# Interface mutations in an antibody Fv designed against TadA

The site on TadA, a tRNA adenosine(34) deaminase from Bacillota, posed a problem of mixed chemistry. Its largely helical surface set arginines and acidic residues beside aromatic and aliphatic side chains, so a binder had to cover nonpolar patches without stranding the neighboring charges.

Target sequence: MRFLRRAQLKKVMRGPKGKKRPMAVACFPRRVVDRHYMRRALRLAYRAAEIGEVPIGAVLVRRGVVVAEGINHVERDHNGLAHAELLLLEEAGRQYGRRLTDMTLYVTLEPCVMCAGAILHARLGRLVYGADDPERGGCGSQFAIPQHTKNLHHVILRKGILEEEAKQLLQDFFQARRAQAKERNVDGGQKEHGIDDGK

Starting Fv: VH: EVQLQQSGPELEKPGASVKISCMASGYTFTDDLVNWVKQSNGKSLEWIGNIFPGNGYTRYNQKFKDKATLTVDKSSSTAYMQLKSLTSEDSAVYYCARQGPDLADIPALEYWGQGTSVTVSS VL: DIVMTQSPATLSVTPGDRVSLSCRASQSSILINHWYQQKSHESPRLLIKYSSESAIPSRFSGSGSGSDFTLSINSVEPEDVGVYYCQNSTLSSYTFGSGTKLEIK

Co-folded model of the target and the binder:
Amino acid sequence: MRFLRRAQLKKVMRGPKGKKRPMAVACFPRRVVDRHYMRRALRLAYRAAEIGEVPIGAVLVRRGVVVAEGINHVERDHNGLAHAELLLLEEAGRQYGRRLTDMTLYVTLEPCVMCAGAILHARLGRLVYGADDPERGGCGSQFAIPQHTKNLHHVILRKGILEEEAKQLLQDFFQARRAQAKERNVDGGQKEHGIDDGK
Amino acid sequence: EVQLQQSGPELEKPGASVKISCMASGYTFTDDLVNWVKQSNGKSLEWIGNIFPGNGYTRYNQKFKDKATLTVDKSSSTAYMQLKSLTSEDSAVYYCARQGPDLADIPALEYWGQGTSVTVSS
Amino acid sequence: DIVMTQSPATLSVTPGDRVSLSCRASQSSILINHWYQQKSHESPRLLIKYSSESAIPSRFSGSGSGSDFTLSINSVEPEDVGVYYCQNSTLSSYTFGSGTKLEIK
Repeated sequence: MRFLRRAQLKKVMRGPKGKKRPMAVACFPRRVVDRHYMRRALRLAYRAAEIGEVPIGAVLVRRGVVVAEGINHVERDHNGLAHAELLLLEEAGRQYGRRLTDMTLYVTLEPCVMCAGAILHARLGRLVYGADDPERGGCGSQFAIPQHTKNLHHVILRKGILEEEAKQLLQDFFQARRAQAKERNVDGGQKEHGIDDGK
Repeated sequence: EVQLQQSGPELEKPGASVKISCMASGYTFTDDLVNWVKQSNGKSLEWIGNIFPGNGYTRYNQKFKDKATLTVDKSSSTAYMQLKSLTSEDSAVYYCARQGPDLADIPALEYWGQGTSVTVSS
Repeated sequence: DIVMTQSPATLSVTPGDRVSLSCRASQSSILINHWYQQKSHESPRLLIKYSSESAIPSRFSGSGSGSDFTLSINSVEPEDVGVYYCQNSTLSSYTFGSGTKLEIK
């Protein structure tokens, strides 16, 4: 299993010993900041698609510093639980403790029920996502896990950030998968985190 | 040091097939995408496709989907591109290029082979 | 599909000049544009990652966003002669510009 916290993550995002926070980003309105980090998550999603993973990228930010980032690893690890969100929250928990209350998670696709639960359990401060997941979304589409009033922890939720770009990337990926399956020479991906062909 | 060594020039007849090799060294071959680029008339660059040697996953430019087939041999750290049904329009220089390794980096064609000239006589 | 239009097609300069090369995508891209340099009888080489990252040598710099990108050369050197290509990426294709030839007067 390969995590983005290797040497590459140290260059772009730094752990507690190496904070890097651009002054200009910290001074902008929230929507501008959210689009900035969502674009970074989208670049990661594009990289996931290039290696045959469902194009879902995630970025975890603390006080204007990217502290973790990741992609979907379901195909590489043969593990249906290896979602970008879950992998990041696990790593951040190990490094920063059980409560991630001062962090914002940016993810290109609406978290599923599993990841929505993990977000609550990690005590995440803010969740920002791009595209809705009408078939598997746990944050407003199929279920509204973070919005449940009886939750002990409540996450500030924002959606629709770079939504069209995130949606187009997923649609293009699954369209290419269906074309490969139609050619009969390829065992195409069967289950994906994001948008499924619905059948 | 990263190096991509391509096979030598090819002279072929129309209708034939050719297979170009790209032997990689100086990095972990299975970690990075190998891209193929066509250069026509010494200036026009066209992306053909890429392959991830770790799992064999391929992506093709739609224009080349029925022309090119990309494969790898992990044991020799070698990528291959086969061009079929050659015509004079396939006469070009073909490059392999390693796409950058870092997931946090933007994908770029960081290291290029020396190029393989393919000439299709009519 | 994205079309990358570069201008000018040819740029004739004197060493020491400050120059700018333009690249325009037919639509906005998720990914930032890259620049490649190709000298005569050589393979292309990556010159700038991102439209805005610093290059080596430092006299090269990139700027721009969305669909409009610029490569700047602070002080042209004779060794900079060659063709410069911009490149953009989507899931379906990496697209190269038509190239700008830089030559010495």

All structures and changes in binding were computed, and none was checked by experiment. Each variant was compared with the template, the best design up to that point. Numbering is sequential along each chain rather than by an antibody scheme. Binder residues are marked VH or VL, and unmarked residues belong to TadA.

## VH Asp57, VH Asn100 and VL Asn94

Aspartate in place of VH Tyr57, with asparagine in place of both VH Gly100 and VL Tyr94, greatly reduced predicted binding. No reliable pose emerged. In the template, VH Tyr57 (CDR-H2) covered Glu50, Ile51 and Gly52, the VH Gly100 backbone (CDR-H3) hydrogen-bonded to Arg47, and VL Tyr94 (CDR-L3) to Glu50. A carboxylate near Glu50 may have been repelled, although no mutation was isolated.

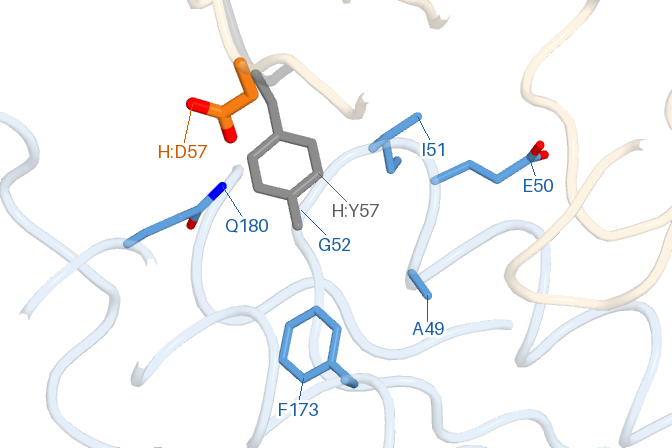
Aspartate in place of VH Tyr57, overlaid on the template pose near Glu50, Ile51 and Gly52, with the old side chain gray, the new one orange and target residues blue. The close-ups each come from a single predicted structure, whose polar contacts are dashed; the text goes by what most predictions agree on, which may be fewer bonds.

## VH His55 and VH Phe57

The variant with histidine in place of VH Asn55 and phenylalanine in place of VH Tyr57 ranked far worse. Its placement was uncertain. VH Asn55 had hydrogen-bonded to the Ile51 backbone, which histidine might not reach with the same geometry. Phenylalanine preserved the neighboring ring but removed its hydroxyl, and either change could have been responsible.

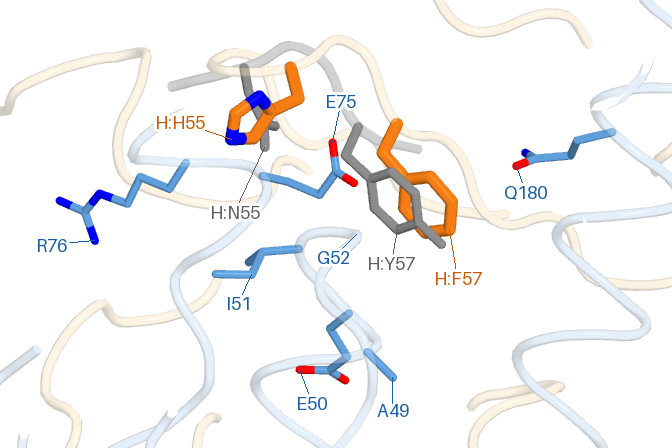
Histidine in place of VH Asn55 and phenylalanine in place of VH Tyr57, with Glu50, Ile51 and Gly52.

## VH Asp57 and VH Gln103

Combining aspartate in place of VH Tyr57 with glutamine in place of VH Leu103 was far inferior by the score. The complex could not be modelled reliably. VH Leu103 (CDR-H3) had rested against Leu4 and Arg47, so both mutations put polar groups where side chains had supplied packing.

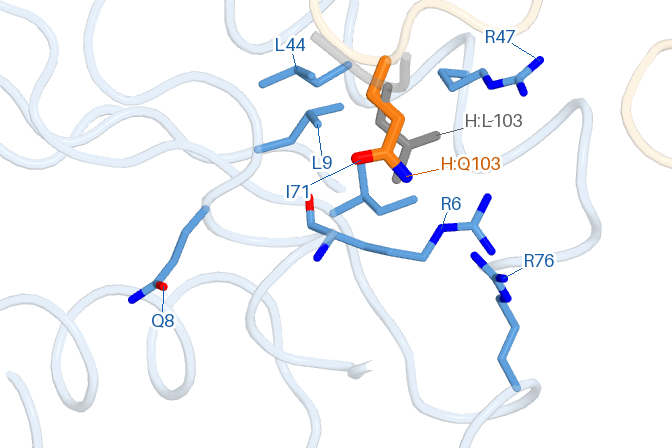
Glutamine in place of VH Leu103, with Gln8, Arg47 and Ile71.

## VH Leu52 and VL Tyr90

With leucine in place of VH Phe52 and tyrosine in place of VL Thr90, predicted binding was sharply reduced. No dependable pose was found. VH Phe52 (CDR-H2) had lain against Ile51, and the VL Thr90 backbone (CDR-L3) had hydrogen-bonded to Tyr46. Loss of the flat ring or crowding in CDR-L3 were possible causes.

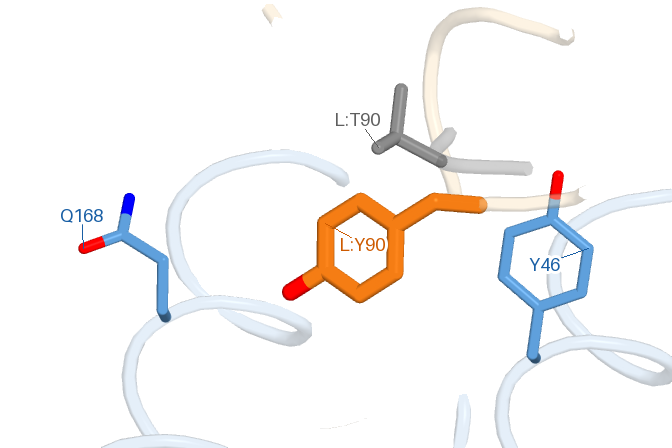
Tyrosine in place of VL Thr90, overlaid on the template pose beside Tyr46 and Gln168.

## VH Tyr101 and VL Tyr31

Tyrosine in place of both VH Pro101 and VL Leu31 improved predicted binding, and this variant became the template. Whereas the CDR-H3 proline had made no stable contact, VH Tyr101 lay against Arg47 and Ile51 and hydrogen-bonded to the Arg47 backbone. Tyrosine plausibly suited this spot by offering both a broad face and a polar tip. VL residue 31 (CDR-L1) moved from Tyr46 to Arg43, which also gained a hydrogen bond from the VL Ile30 backbone. The pose shifted, giving up salt bridges from VH Arg59 to Glu50 and VH Lys65 to Glu183.

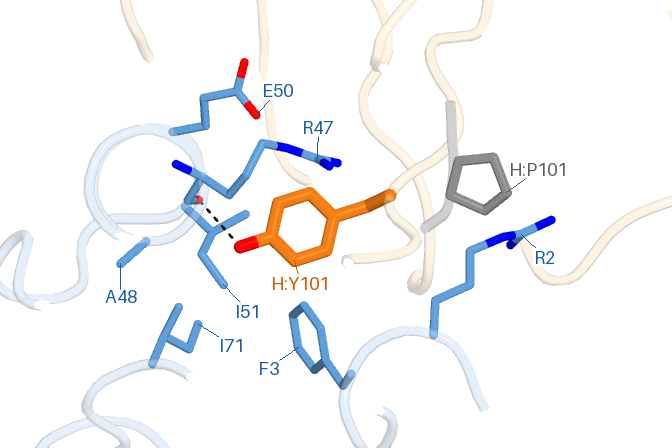
Tyrosine in place of VH Pro101, with Arg47, Glu50 and Ile51.

## VH Tyr52 and VL Leu31

Tyrosine in place of VH Phe52, together with leucine in place of VL Tyr31, ranked worse. The VH ring still met Ile51, but the leucine did not retain the contact with Arg43. As the pose moved, backbone hydrogen bonds from VH Gly100 to Arg47 and VL Ile30 to Arg43 disappeared, suggesting a looser hold on both arginines.

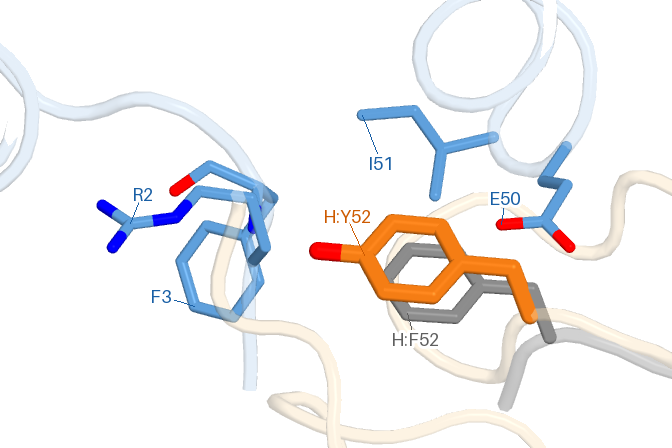
Tyrosine in place of VH Phe52, with Glu50 and Ile51.

## VH Pro101, VL Leu31 and VL Leu33

A variant carrying proline in place of VH Tyr101 and leucine in place of both VL Tyr31 and VL Asn33 was far inferior by the score. In a shifted pose, the proline made backbone hydrogen bonds to Arg2 and Arg47 but lacked the ring packing on Arg47 and Ile51. Neither CDR-L1 leucine engaged TadA steadily. The VH Arg59 salt bridge returned, evidently without compensating.

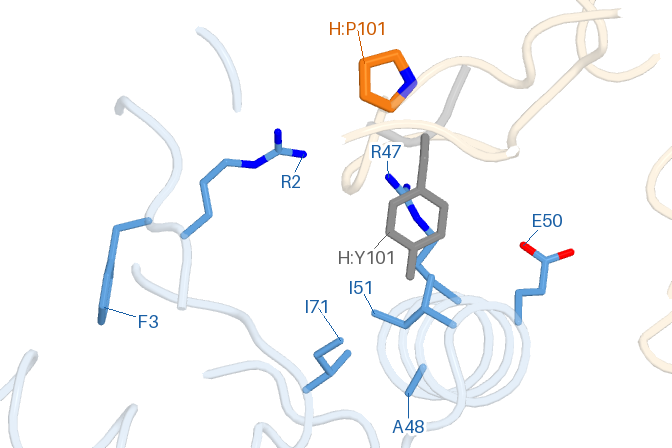
Proline in place of VH Tyr101, with Arg2, Arg47 and Ile51.

## VH Gln32 and VL Val32

Predicted binding was reduced by glutamine in place of VH Asp32 and valine in place of VL Ile32. The neutral amide could not maintain the salt bridge from CDR-H1 to Arg2, a possible cause even though VH Arg59 regained its pairing with Glu50. VL residue 32 (CDR-L1) had no stable contact in either form.

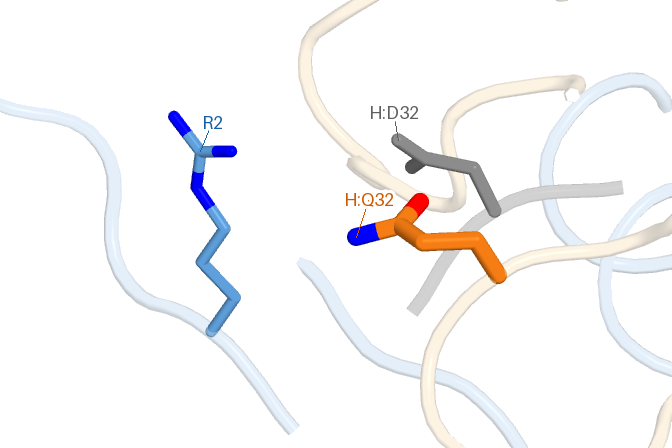
Glutamine in place of VH Asp32, with Arg2.

## VH His98 and VL Val53

Histidine in place of VH Arg98 and valine in place of VL Glu53 left predicted binding essentially unchanged, and the template was retained. The CDR-H3 arginine had sat near the like-charged Arg2, but removing it brought no evident net benefit. The pose shifted, and neither the histidine nor the CDR-L2 valine engaged TadA steadily.

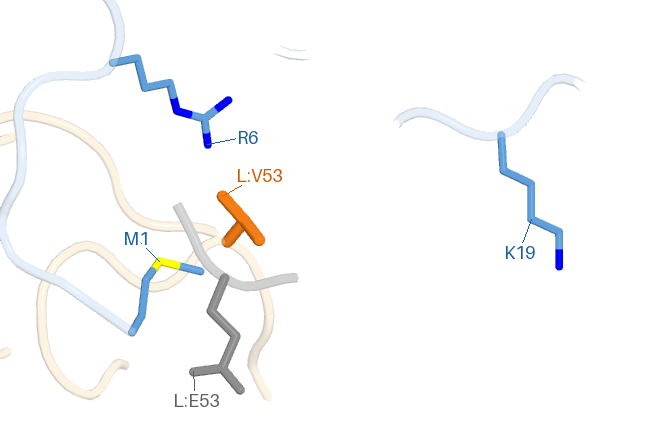
Valine in place of VL Glu53, with Met1, Arg6 and Lys19.

## VH Asp104 and VL Gln31

The variant with aspartate in place of VH Ala104 and glutamine in place of VL Tyr31 ranked worse. Unlike the alanine, the CDR-H3 aspartate hydrogen-bonded to Gln8, but it also approached the like-charged Glu69. The glutamine lost the packing on Arg43, while VH Gly100 and VH Leu103 released Arg47. These costs apparently outweighed the new bond.

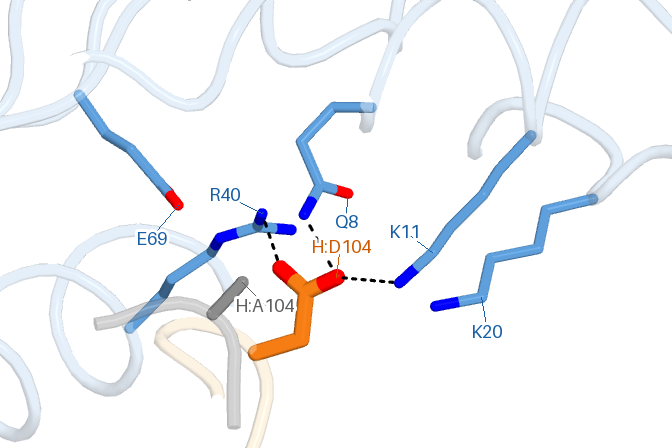
Aspartate in place of VH Ala104, with Gln8 and Glu69 and the template overlaid on the new pose.

## VH Trp57, VL Leu31 and VL Tyr32

Tryptophan in place of VH Tyr57, leucine in place of VL Tyr31 and tyrosine in place of VL Ile32 were together superior by the score, and all were carried forward. The indole left Glu50, kept Ile51 and Gly52, and reached Phe173, Ala176, Arg177 and Gln180. It also hydrogen-bonded to the Ala49 backbone, so its breadth and NH donor both appeared useful.

In the shifted pose, VL Tyr32 took over the packing on Arg43, while VL Leu31 lay against Tyr46 and bonded to Arg43 through its backbone. The neighboring ring may explain why leucine was now accommodated. Backbone bonds from VH Gly100 and VL Thr90 were lost.

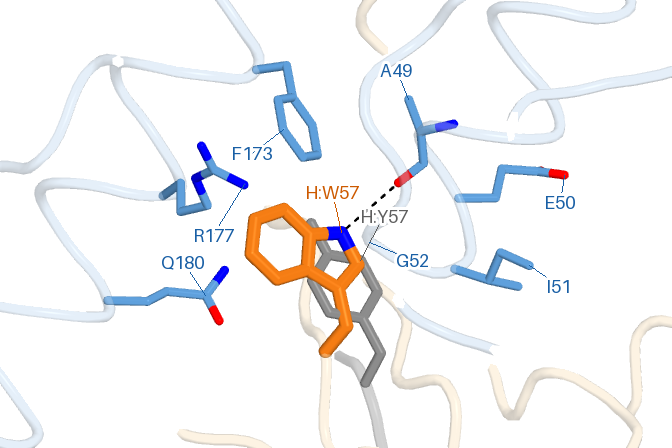
Tryptophan in place of VH Tyr57, with Ala49, Ile51, Phe173, Arg177 and Gln180.

## VH Val52 and VL Ser30

Valine in place of VH Phe52 and serine in place of VL Ile30 reduced predicted binding. Valine still touched Ile51, but serine lost the isoleucine's slight contact with Arg43. VH Leu33 also left Glu50, and the VL Leu31 backbone bond to Arg43 disappeared. The smaller side chains may have supported their neighbors less well.

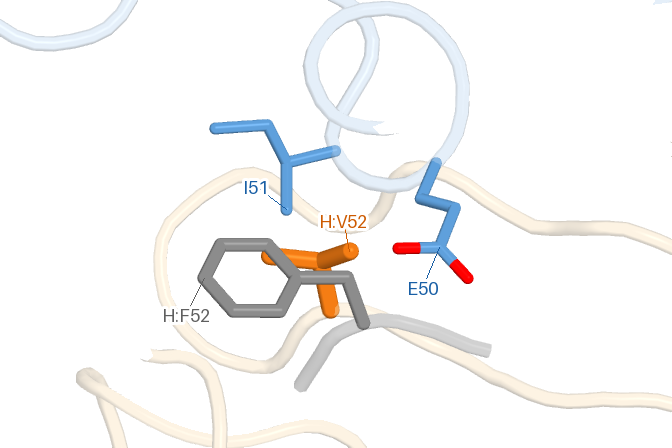
Valine in place of VH Phe52, with Glu50 and Ile51.

## VH Pro106 and VL Ile91

With proline in place of VH Ile106 and isoleucine in place of VL Leu91, the variant ranked better and became the template. The CDR-L3 leucine had contacted Leu42 and Tyr46, whereas isoleucine kept Leu42 and extended to Glu165, Gln168 and Leu169. Its different branching may have fitted better between the helices. VH residue 106 (CDR-H3) made no stable contact before or after, although proline could have stiffened the loop.

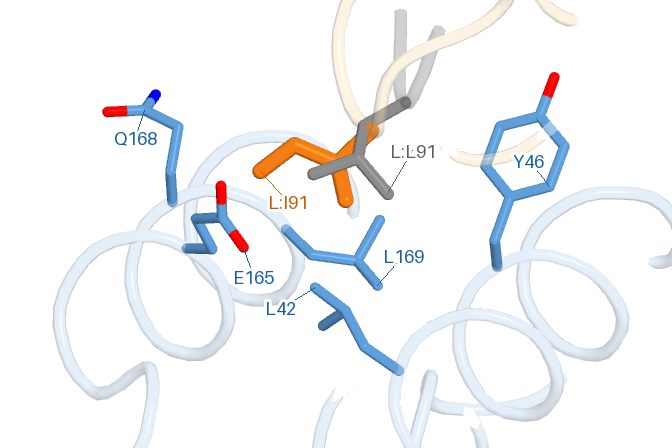
Isoleucine in place of VL Leu91, with Leu42, Tyr46, Glu165, Gln168 and Leu169.

## VL Val55 and VL Pro90

Valine in place of VL Ala55 and proline in place of VL Thr90 were inferior by the score. Direct contacts explained little: the CDR-L2 position remained unengaged, and the proline, like the threonine, only grazed Tyr46. However, VH Arg59 lost its hydrogen bond and packing with Tyr46, and VL Leu31 its bond to Arg43, suggesting an indirect effect.

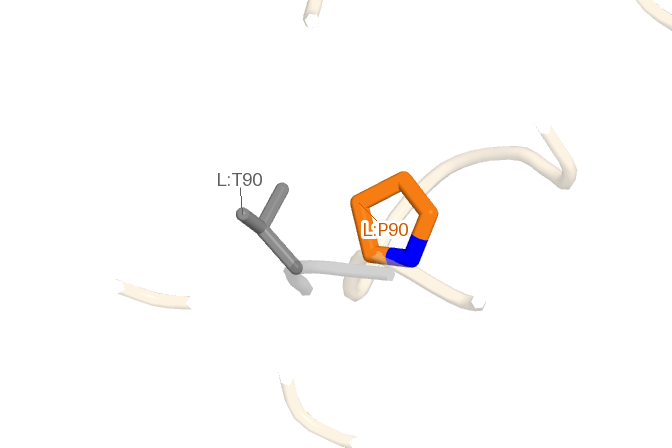
Proline in place of VL Thr90, with no target residue near enough to be drawn.

## VH Tyr52 and VL Tyr31

Predicted binding was reduced with tyrosine in place of both VH Phe52 and VL Leu31. VH Tyr52 stayed on Ile51. VL Tyr31 kept Tyr46 but abandoned Arg43 for Leu169 and Asp172, hydrogen-bonding to the latter. The shifted pose restored the VH Arg59 salt bridge but separated VH Trp57 from Ala49, Phe173 and Ala176, probably a poor exchange.

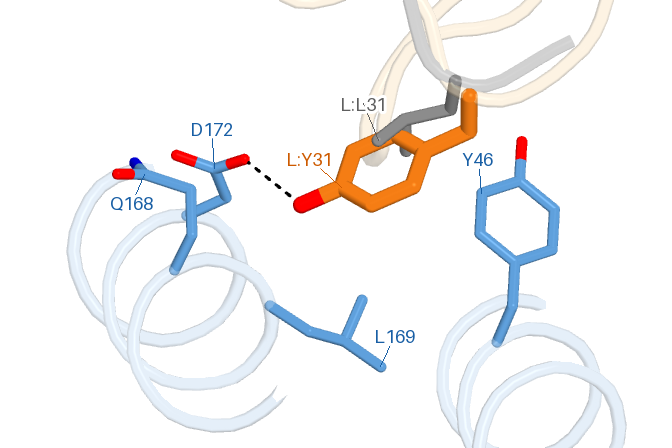
Tyrosine in place of VL Leu31, with Tyr46, Leu169 and Asp172 and the template overlaid on the new pose.

## VH Tyr57 and VL Tyr31

Tyrosine in place of both VH Trp57 and VL Leu31 ranked worse. VL Tyr31 preserved the leucine's contacts and added Leu42. VH Tyr57, however, covered only Glu50, Ile51 and Gly52, losing the Ala49 bond and the helix bearing Phe173. VH Arg59 also left Tyr46. This supported a role for the indole without isolating it.

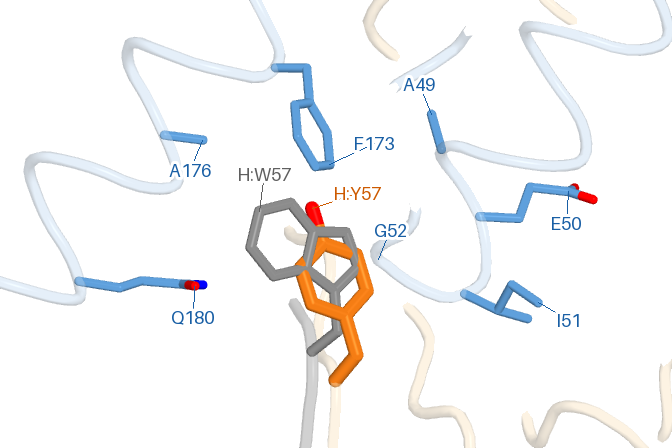
Tyrosine in place of VH Trp57, with Ala49, Glu50, Ile51, Phe173 and Gln180.

## Final design and site preferences

The best design carried VH Trp57, VH Tyr101, VH Pro106, VL Tyr32 and VL Ile91. Its interface was modelled confidently, and predicted binding was greatly improved over the start.

Final Fv: VH: EVQLQQSGPELEKPGASVKISCMASGYTFTDDLVNWVKQSNGKSLEWIGNIFPGNGWTRYNQKFKDKATLTVDKSSSTAYMQLKSLTSEDSAVYYCARQGYDLADPPALEYWGQGTSVTVSS VL: DIVMTQSPATLSVTPGDRVSLSCRASQSSILYNHWYQQKSHESPRLLIKYSSESAIPSRFSGSGSGSDFTLSINSVEPEDVGVYYCQNSTISSYTFGSGTKLEIK

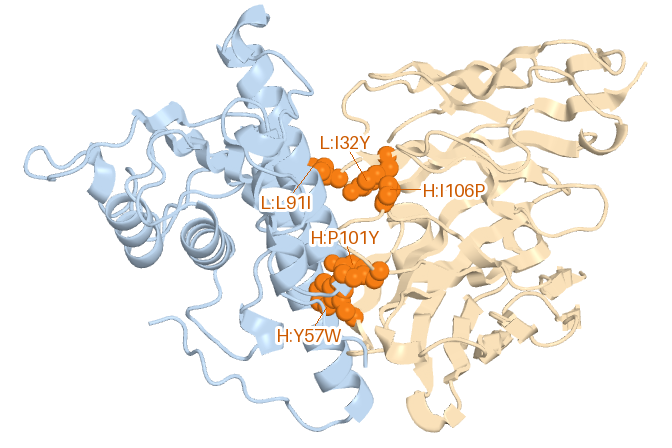
The final complex, with TadA pale blue, the Fv pale orange and side chains differing from the start as orange spheres.

Although mutations were never tested singly, the predictions favored aromatic coverage around Ile51: VH Phe52, VH Tyr101 spanning to Arg47, and VH Trp57 reaching the Phe173 helix. They favored VL Leu31 with VL Tyr32 over Tyr46 and Arg43, and a branched aliphatic VL Ile91 between Leu42 and Leu169. Polar support came from VH Asn55 at the Ile51 backbone, VH Thr58 at Gln180, VH Arg59 at Tyr46, VH Gln99 at Glu50, VL Tyr50 at Arg43, and the CDR-H3 backbone at Arg47.

The predictions disfavored variants that placed aspartate near Glu50 or Glu69, replaced VH Phe52, or put tyrosine or proline at VL position 90. Regaining the salt bridge to Glu50 never sufficed to improve a variant. Overall, the models favored broad packing, secured by hydrogen bonds, across the charged helical surface.